# Mutating a nanobody against a Rosaceae pentatricopeptide protein

Our target is a putative pentatricopeptide protein from Rosaceae, possibly just one domain of it.

Target sequence: MQELKIHPTEETFTCMINVYSSLGMFRNITFLWGDMKRNMDNGNLVVSRDLYEYLLLNFVRGGYFERVMEVINYMKEHSMFADKWMYRSEFLKLHKNLYRNLKASEARTYAQRKRLEYVQAFRKWVGID

Starting nanobody, numbered sequentially along the chain: QVQLQESGGGLVQAGDSLRLSCTTSGSLFRFLEMGWFRQAPGEEREFGASINFVGRTKYADSVKGRFTISRDNAKNTVYLQMNSLKAEDTAVYYCAAKFPGSGGRPFNAEYWGQGTQVTVSS

Folding the sequences together gives this model.
């Protein structure tokens, strides 16, 4: 029995990310990121710098700060450096209330504490402190 | 940071053609939806044309058939070809951009250029 092997291209992932982004379905982009990581690890996918930055934008907008820090680490491993100014701007526009609420008294659950840690790591990375 | 720079405006005669360009800074141009708006003195800024990341276009009724929006992802540039210009096309023309997922009608721009003046004399 013949095994069918299909490896999505960068353009395939780009199209799917664009569709989900236009629908505001940022959680689905995290699943695509999972598939992208597996394909990169297997040598079946090379991701361009501009697609990494597009993932960063979508994860910042969606509030998926663990995924943001993962993408940053992947970029660093490939000697790619993002322009931090846009992501700093997006954060200050969209998520300052999130940070304020998490900081004030909100680290009550393990999940909320982890979220705060990733938001703080992101804030340090973009230079907000 | 997405920054937009328009060029190509000027003074032309009615019936002439003019091509506007808008160059975008940064690495994310191919993911942007791009548009052109215009504003005549004393009026609200109005939608003219848009083009999304796959090249689908939309036009205001006032410019349909006369204006064509296009993009060149290799040059990070969007164009507005304006044909059969009329005196009522006189306005400041603004390049506009957004990422997908922004609502609003018909184009809820997130980024704006400084504008370029187009003046059409009779």
């Amino acid at each position: 029995m013949q095994e069918l092997k299909i490896h999505p291209t960068e353009e395939t992932f780009t199209c799917m990310i664009n569709v989900y982004s236009s629908l505001g379905m940022f959680r689905n982009i995290t699943f695509l990121w999972g598939d992208m990581k597996r394909n990169m690890d297997n040598g079946n996918l090379v991701v361009s710098r501009d697609l990494y930055e597009y993932l960063l934008l979508n994860f910042v907008r969606g509030g998926y700060f663990e995924r943001v820090m993962e993408v940053i680490n992947y970029m660093k491993e490939h000697s790619m450096f993002a322009d931090k100014w846009m992501y700093r701007s997006e954060f200050l526009k969209l998520h300052k209330n999130l940070y304020r609420n998490l900081k004030a008294s909100e680290a009550r659950t393990y999940a909320q504490r982890k979220r705060l840690e990733y938001v703080q790591a992101f804030r340090k990375w973009v230079g907000i402190d | 940071q997405v920054q937009l720079q328009e060029s190509g405006g000027g003074l032309v005669q009615a019936g002439d053609s003019l091509r506007l360009s808008c160059t975008t800074s940064g690495s994310l141009f191919r993911f942007l939806e791009m548009g052109w708006f215009r504003q005549a003195p004393g009026e609200e800024r109005e939608f003219g044309a848009s083009i999304n990341f796959v090249g689908r276009t939309k036009y205001a009724d006032s410019v349909k058939g006369r204006f064509t929006i296009s993009r060149d992802n290799a040059k990070n540039t969007v164009y507005l070809q304006m044909n059969s210009l009329k005196a009522e096309d006189t306005a400041v023309y603004y390049c506009a951009a957004k990422f997908p997922g922004s609502g609003g009608r018909p184009f809820n721009a997130e980024y704006w250029g400084q504008g370029t003046q187009v003046t059409v004399s009779s």

Every structure and binding effect we discuss is a computational prediction, and none is measured in a laboratory.

## 1. F99->E

We begin in the binder's CDR3 with F99->E. The phenylalanine rests against the target's L57, R61 and M86.

The modelled interaction gets much weaker, and the variant has no reliable pose. You might expect glutamate to pair with R61, but L57 and M86 are nonpolar, and trading a ring for a charge beside them probably costs more than a salt bridge could repay. The starting design remains our parent, the best design so far.

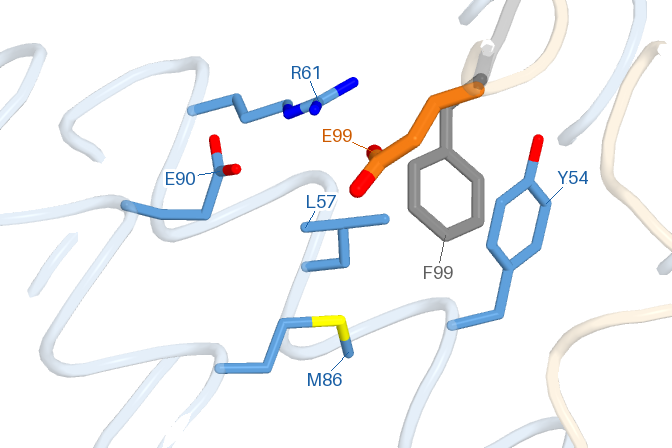
F99->E laid onto the parent's pose near Y54, L57, R61, M86 and E90, with the old side chain gray, the new one orange and these target residues blue. The close-ups each come from a single predicted structure, whose polar contacts are dashed; the text counts only contacts that most of the models share.

## 2. F99->P/G101->T

Next comes F99->P/G101->T, both in CDR3. F99 has the contacts we just saw, while G101 only grazes the target's S21 and S22.

Together they make the modelled interaction far weaker, so we keep the parent. There is no trustworthy pose to inspect. Proline removes the aromatic ring and constrains the backbone, while threonine adds bulk, and this step alone cannot separate their effects.

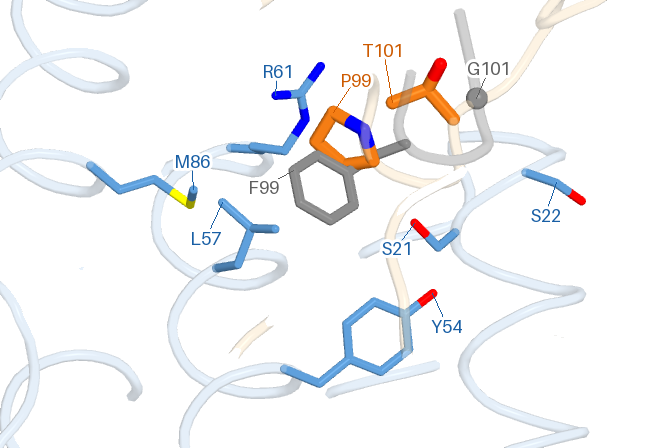
F99->P/G101->T beside the target's S21, S22, Y54, L57, R61 and M86.

## 3. F31->Y

Now we move to CDR1, where F31->Y adds a single hydroxyl. The original ring sits among the target's T14, D50, L51 and Y54.

That small addition greatly weakens the modelled interaction, and F31 stays. The variant cannot be placed with confidence. A plausible reading is that the site is snug, with no room or hydrogen-bond partner for a polar group at the ring's tip.

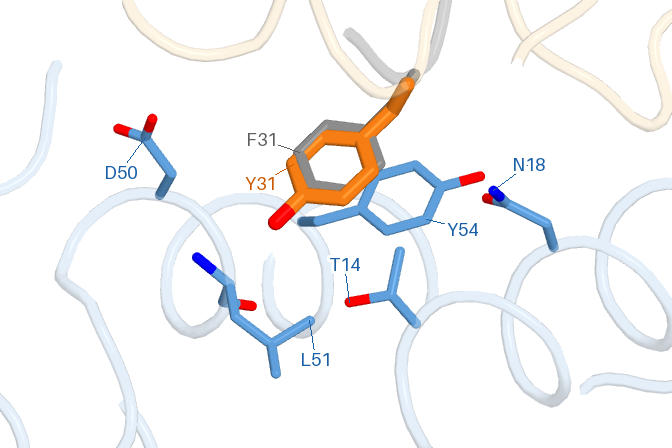
F31->Y among the target's T14, N18, D50, L51 and Y54.

## 4. R30->F

Next door in CDR1, R30->F replaces an arginine that forms a salt bridge with the target's D50.

The result is a much weaker modelled interaction, and the parent stands. No dependable arrangement emerges, but phenylalanine cannot supply a charge or donate hydrogen bonds, so it probably leaves that acidic residue without a partner.

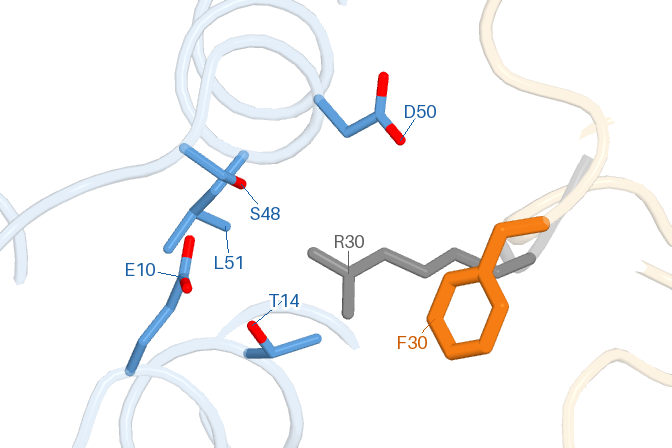
R30->F with the target's E10, T14, S48, D50 and L51.

## 5. F99->Y

Back in CDR3, F99->Y puts a hydroxyl on the ring that lies against the target's L57, R61 and M86.

The modelled interaction weakens sharply, and we retain phenylalanine. With no credible pose, we can only infer the cause. Being aromatic is evidently not enough here, and the extra length or polarity may fit poorly against leucine and methionine.

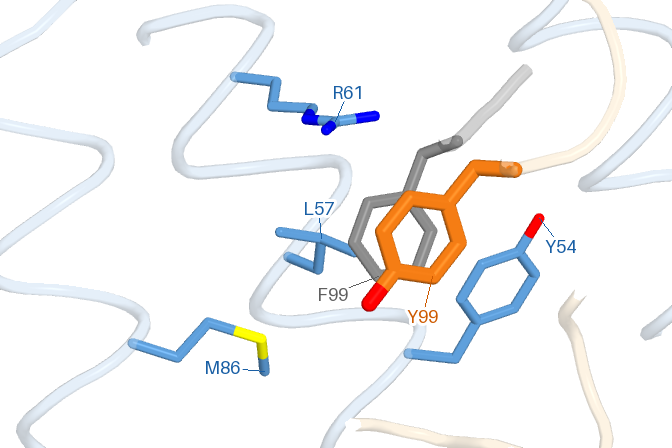
F99->Y next to the target's Y54, L57, R61 and M86.

## 6. N52->S/E110->S

This step is N52->S/E110->S. N52, in CDR2, makes no lasting contact with the target, whereas E110, in CDR3, forms a salt bridge with the target's R61.

We get a far weaker modelled interaction and carry neither mutation forward. The binder's placement becomes uncertain. Losing the salt bridge is the natural suspect, since serine is short and neutral, although N52 could matter by shaping its own loop.

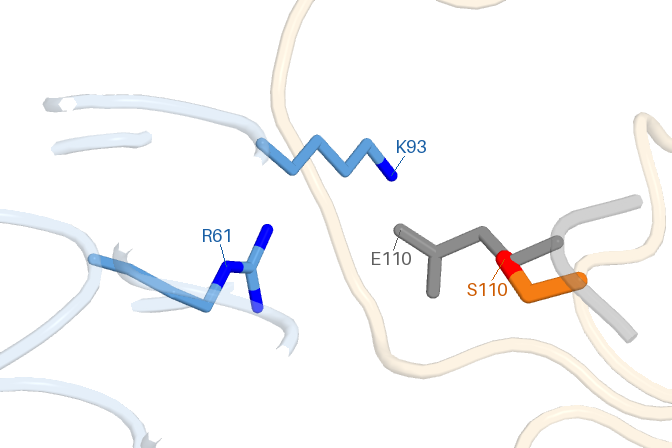
E110->S near the target's R61 and K93.

## 7. S27->K/R30->Y

Consider S27->K/R30->Y, which moves a positive charge along CDR1. In the parent, S27 hydrogen-bonds to the target's E53, and R30 pairs with the target's D50.

The modelled interaction comes out much weaker, leaving the parent in place. No convincing pose tells us whether lysine reaches E53. As in step 4, an aromatic ring replaces R30, so the missing salt bridge may explain both results, but lysine could contribute too.

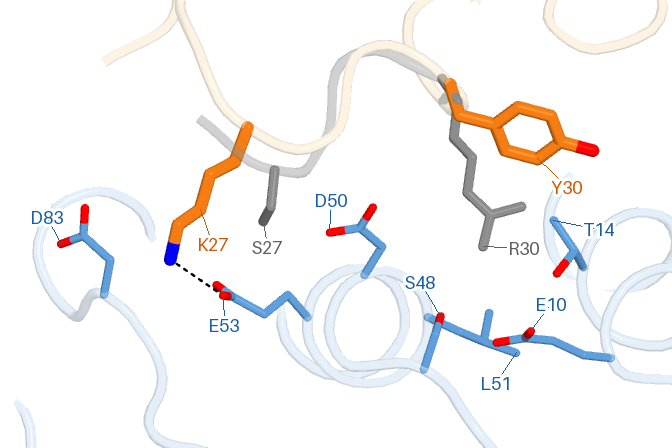
S27->K/R30->Y with the target's E10, T14, S48, D50, L51, E53 and D83.

## 8. F31->A/G101->S

Here we have F31->A/G101->S. F31 nestles among the target's T14, D50, L51 and Y54, and G101 skims its S21 and S22.

This pair weakens the modelled interaction greatly and is dropped. The new contacts cannot be read reliably. Alanine probably leaves a gap where the ring sits, which agrees with the snug site suggested in step 3, though serine's effect is not isolated.

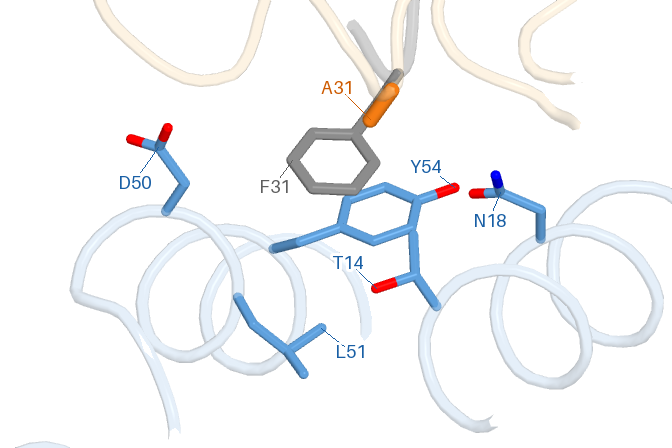
F31->A amid the target's T14, N18, D50, L51 and Y54.

## 9. G101->T

Now take G101->T by itself. Glycine has no side chain and makes only glancing contact with the target's S21 and S22.

The modelled interaction gets stronger, and this variant becomes the parent. T101 settles against the target's S21 and F26 and hydrogen-bonds to its R61. Threonine offers both a methyl group and a hydroxyl, which seems to suit this mixed surface.

There is a trade: the binder's F99 loses contact with the target's R61, and the binder's P100 with the target's S21. Looking back, the loss in step 2 now points to proline at 99, alone or in combination.

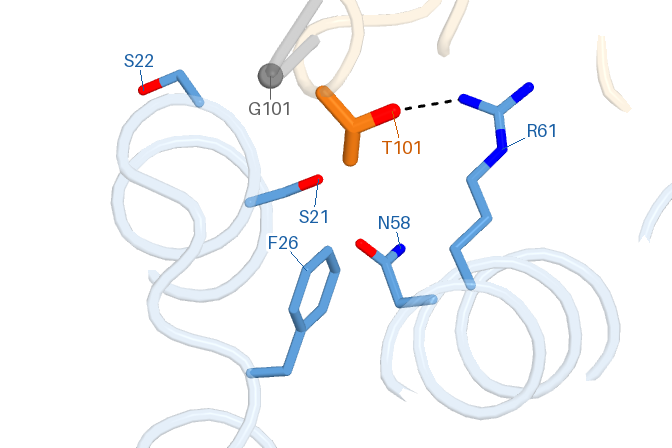
G101->T beside the target's S21, S22, F26, N58 and R61.

## 10. L28->V/F99->V

On this parent we try L28->V/F99->V. L28, in CDR1, leans on the target's E53, Y54 and M86, while F99 now meets its Y54, L57 and M86.

A much weaker modelled interaction follows, so both original residues stay. The variant finds no well-defined pose. Valine is still nonpolar, but it is shorter and branches close to the backbone, so it may fall short of the shared surface at Y54 and M86. We cannot tell which mutation costs more.

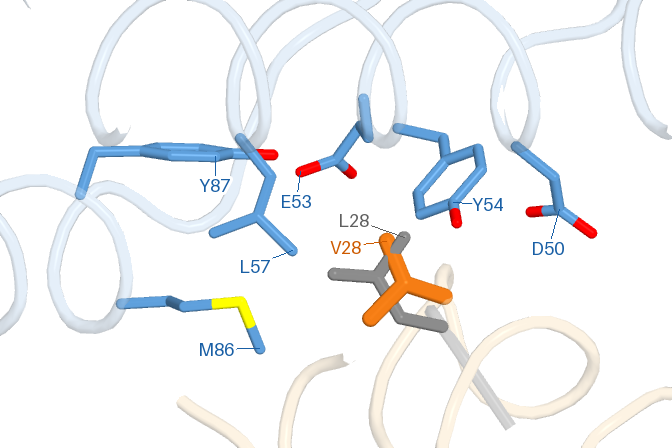
L28->V with the target's D50, E53, Y54, L57, M86 and Y87.

## 11. S27->N/V54->A

The next pair is S27->N/V54->A. S27 hydrogen-bonds to the target's E53, and the binder's V54, in CDR2, has no consistent partner on the target.

The modelled interaction strengthens, and both mutations join T101 in the new parent. N27 keeps the hydrogen bond to E53, A54 still makes no regular contact, and the binder's P100 regains the target's S21. Asparagine may offer better geometry, or alanine may let the loops settle differently. The contacts do not decide between them.

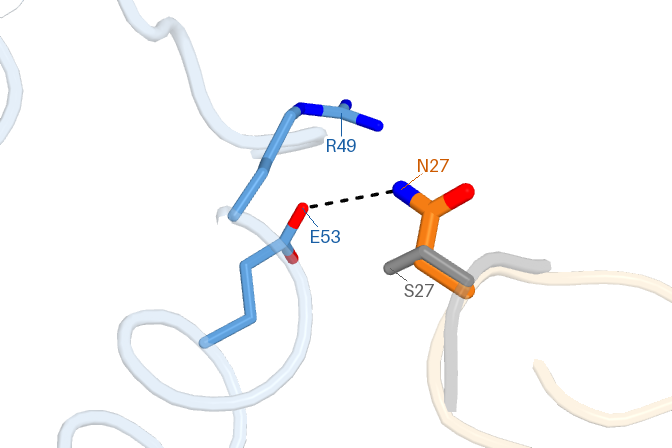
S27->N near the target's R49 and E53.

## 12. T101->A

With T101->A we trim a CDR3 side chain that, in this parent, lies against the target's S21, F26 and R61 and hydrogen-bonds to that arginine.

The modelled interaction gets weaker, so threonine stays. Alanine only brushes the target's S21 and S22, much as glycine does. This supports our reading of step 9: the position seems to benefit from threonine's bulk, its hydroxyl or both.

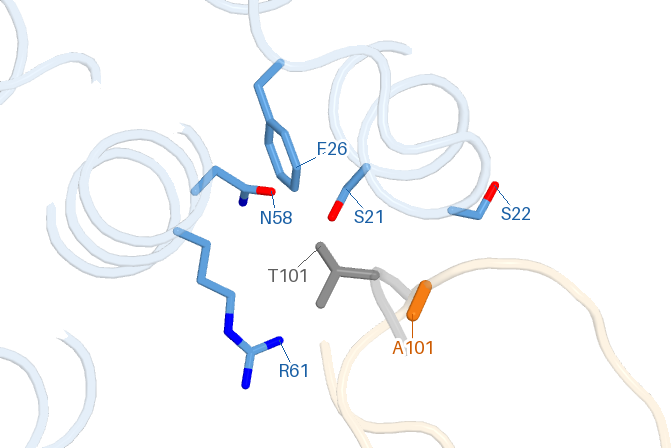
T101->A alongside the target's S21, S22, F26, N58 and R61.

## 13. N27->Q/Y111->F

Now look at N27->Q/Y111->F. N27 hydrogen-bonds to the target's E53, while Y111, in CDR3, is just within reach of its R61, M86 and E90.

These mutations weaken the modelled interaction, and the parent holds. Q27 hydrogen-bonds to the target's R49 in place of E53, and F111 has no persistent contact. Elsewhere, the binder's L28 gains contact with the target's D50, and the binder's T101 loses the target's S21. The longer amide may overshoot E53, but removing the tyrosine hydroxyl could also be responsible.

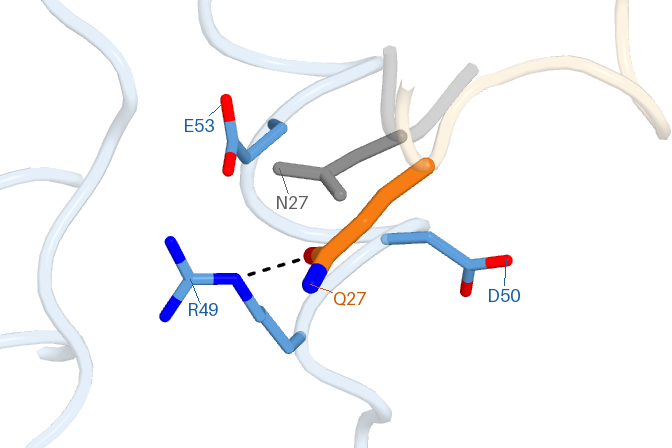
N27->Q with the target's R49, D50 and E53.

## 14. F99->N

F99->N puts a small, neutral amide in place of the CDR3 ring, which currently rests on the target's L57 and M86.

The modelled interaction becomes far weaker, and we keep F99. No secure pose is predicted. Glutamate, tyrosine and asparagine have now each been tried alone here, and all add polarity and change the shape. The likely preference is for a nonpolar side chain of phenylalanine's dimensions.

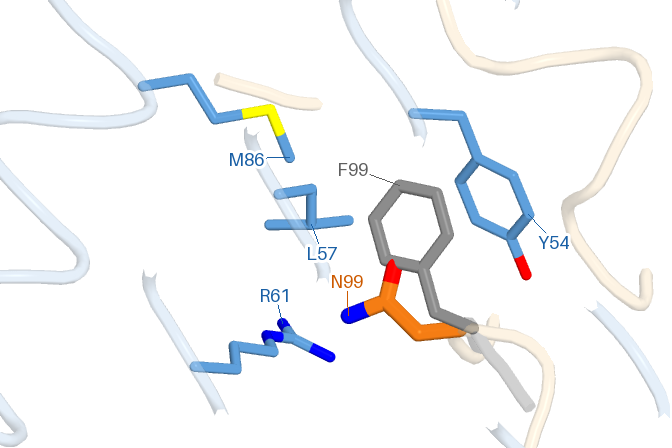
F99->N laid onto the parent's pose, with the target's Y54, L57, R61 and M86.

## 15. F53->I/S102->R

We turn to F53->I/S102->R. The binder's F53, in CDR2, touches the target's N18, and S102, in CDR3, has no stable contact.

The modelled interaction stays about the same, and the parent is retained. I53 still meets N18. R102 lies against the target's L23 and forms a backbone-to-backbone hydrogen bond with its S22. The binder's N27 and F99 also gain close contact with the target's E53 and Y54, respectively.

Meanwhile, the binder's P100 loses the target's S21 and S22, and its T101 loses S21. The gains and losses may simply cancel, so a new contact has to be judged along with what its neighbours give up.

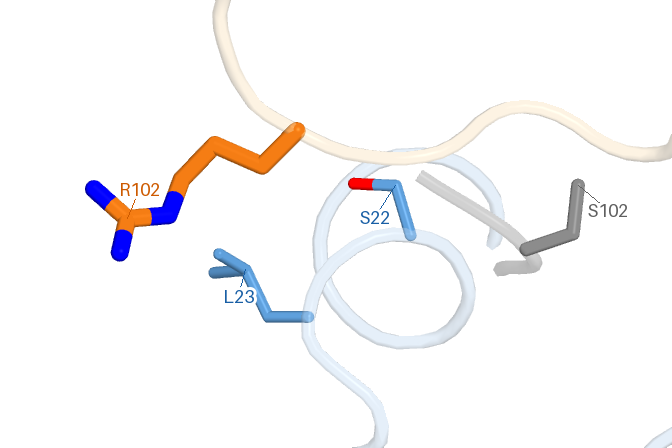
S102->R, with the parent laid onto the new pose, beside the target's S22 and L23.

## What this target wants from a binder

The best design overall comes from step 11 and carries S27->N/V54->A/G101->T. Its modelled interaction is much stronger than the starting design's, although the interface is predicted with only moderate confidence.

Final sequence: QVQLQESGGGLVQAGDSLRLSCTTSGNLFRFLEMGWFRQAPGEEREFGASINFAGRTKYADSVKGRFTISRDNAKNTVYLQMNSLKAEDTAVYYCAAKFPTSGGRPFNAEYWGQGTQVTVSS

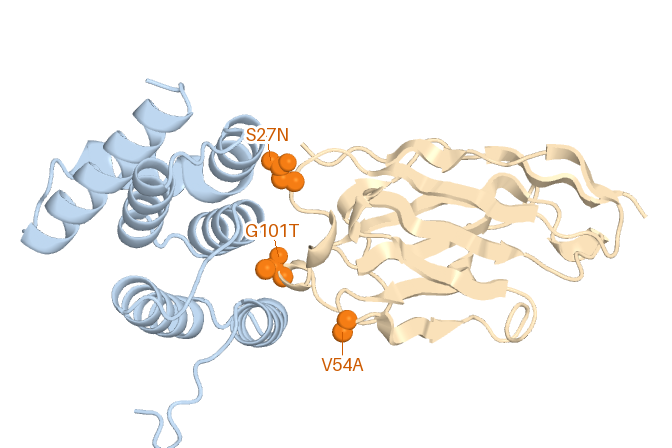
The whole final complex, with the target pale blue, the binder pale orange and the side chains from S27->N/V54->A/G101->T as orange spheres.

On this mostly helical site, the predictions favor a nonpolar core made of the binder's L28, F31 and F99, covering the target's L51, Y54, L57 and M86. Phenylalanine is preferred even over tyrosine at 31 and 99, while the case for leucine at 28 rests on its contacts and a paired mutation. Binder position 53 looks more tolerant, since isoleucine also reaches the target's N18.

Around that core, they favor matched polar partners. The binder's R30 forms salt bridges with the target's E10 and D50 in the final model and hydrogen-bonds to its S48. The binder's E110 pairs with the target's R61, and a short polar residue at 27 reaches the target's E53, though neither position is tested alone. The clearest predicted gain is threonine at 101, which fits against the target's S21 and F26 while hydrogen-bonding to its R61.

The predictions argue against making the core smaller or more polar, putting an aromatic ring at 30, or trimming 101 to alanine or glycine. More tentatively, they also disfavor removing the charge at 110 and lengthening the side chain at 27 beyond asparagine.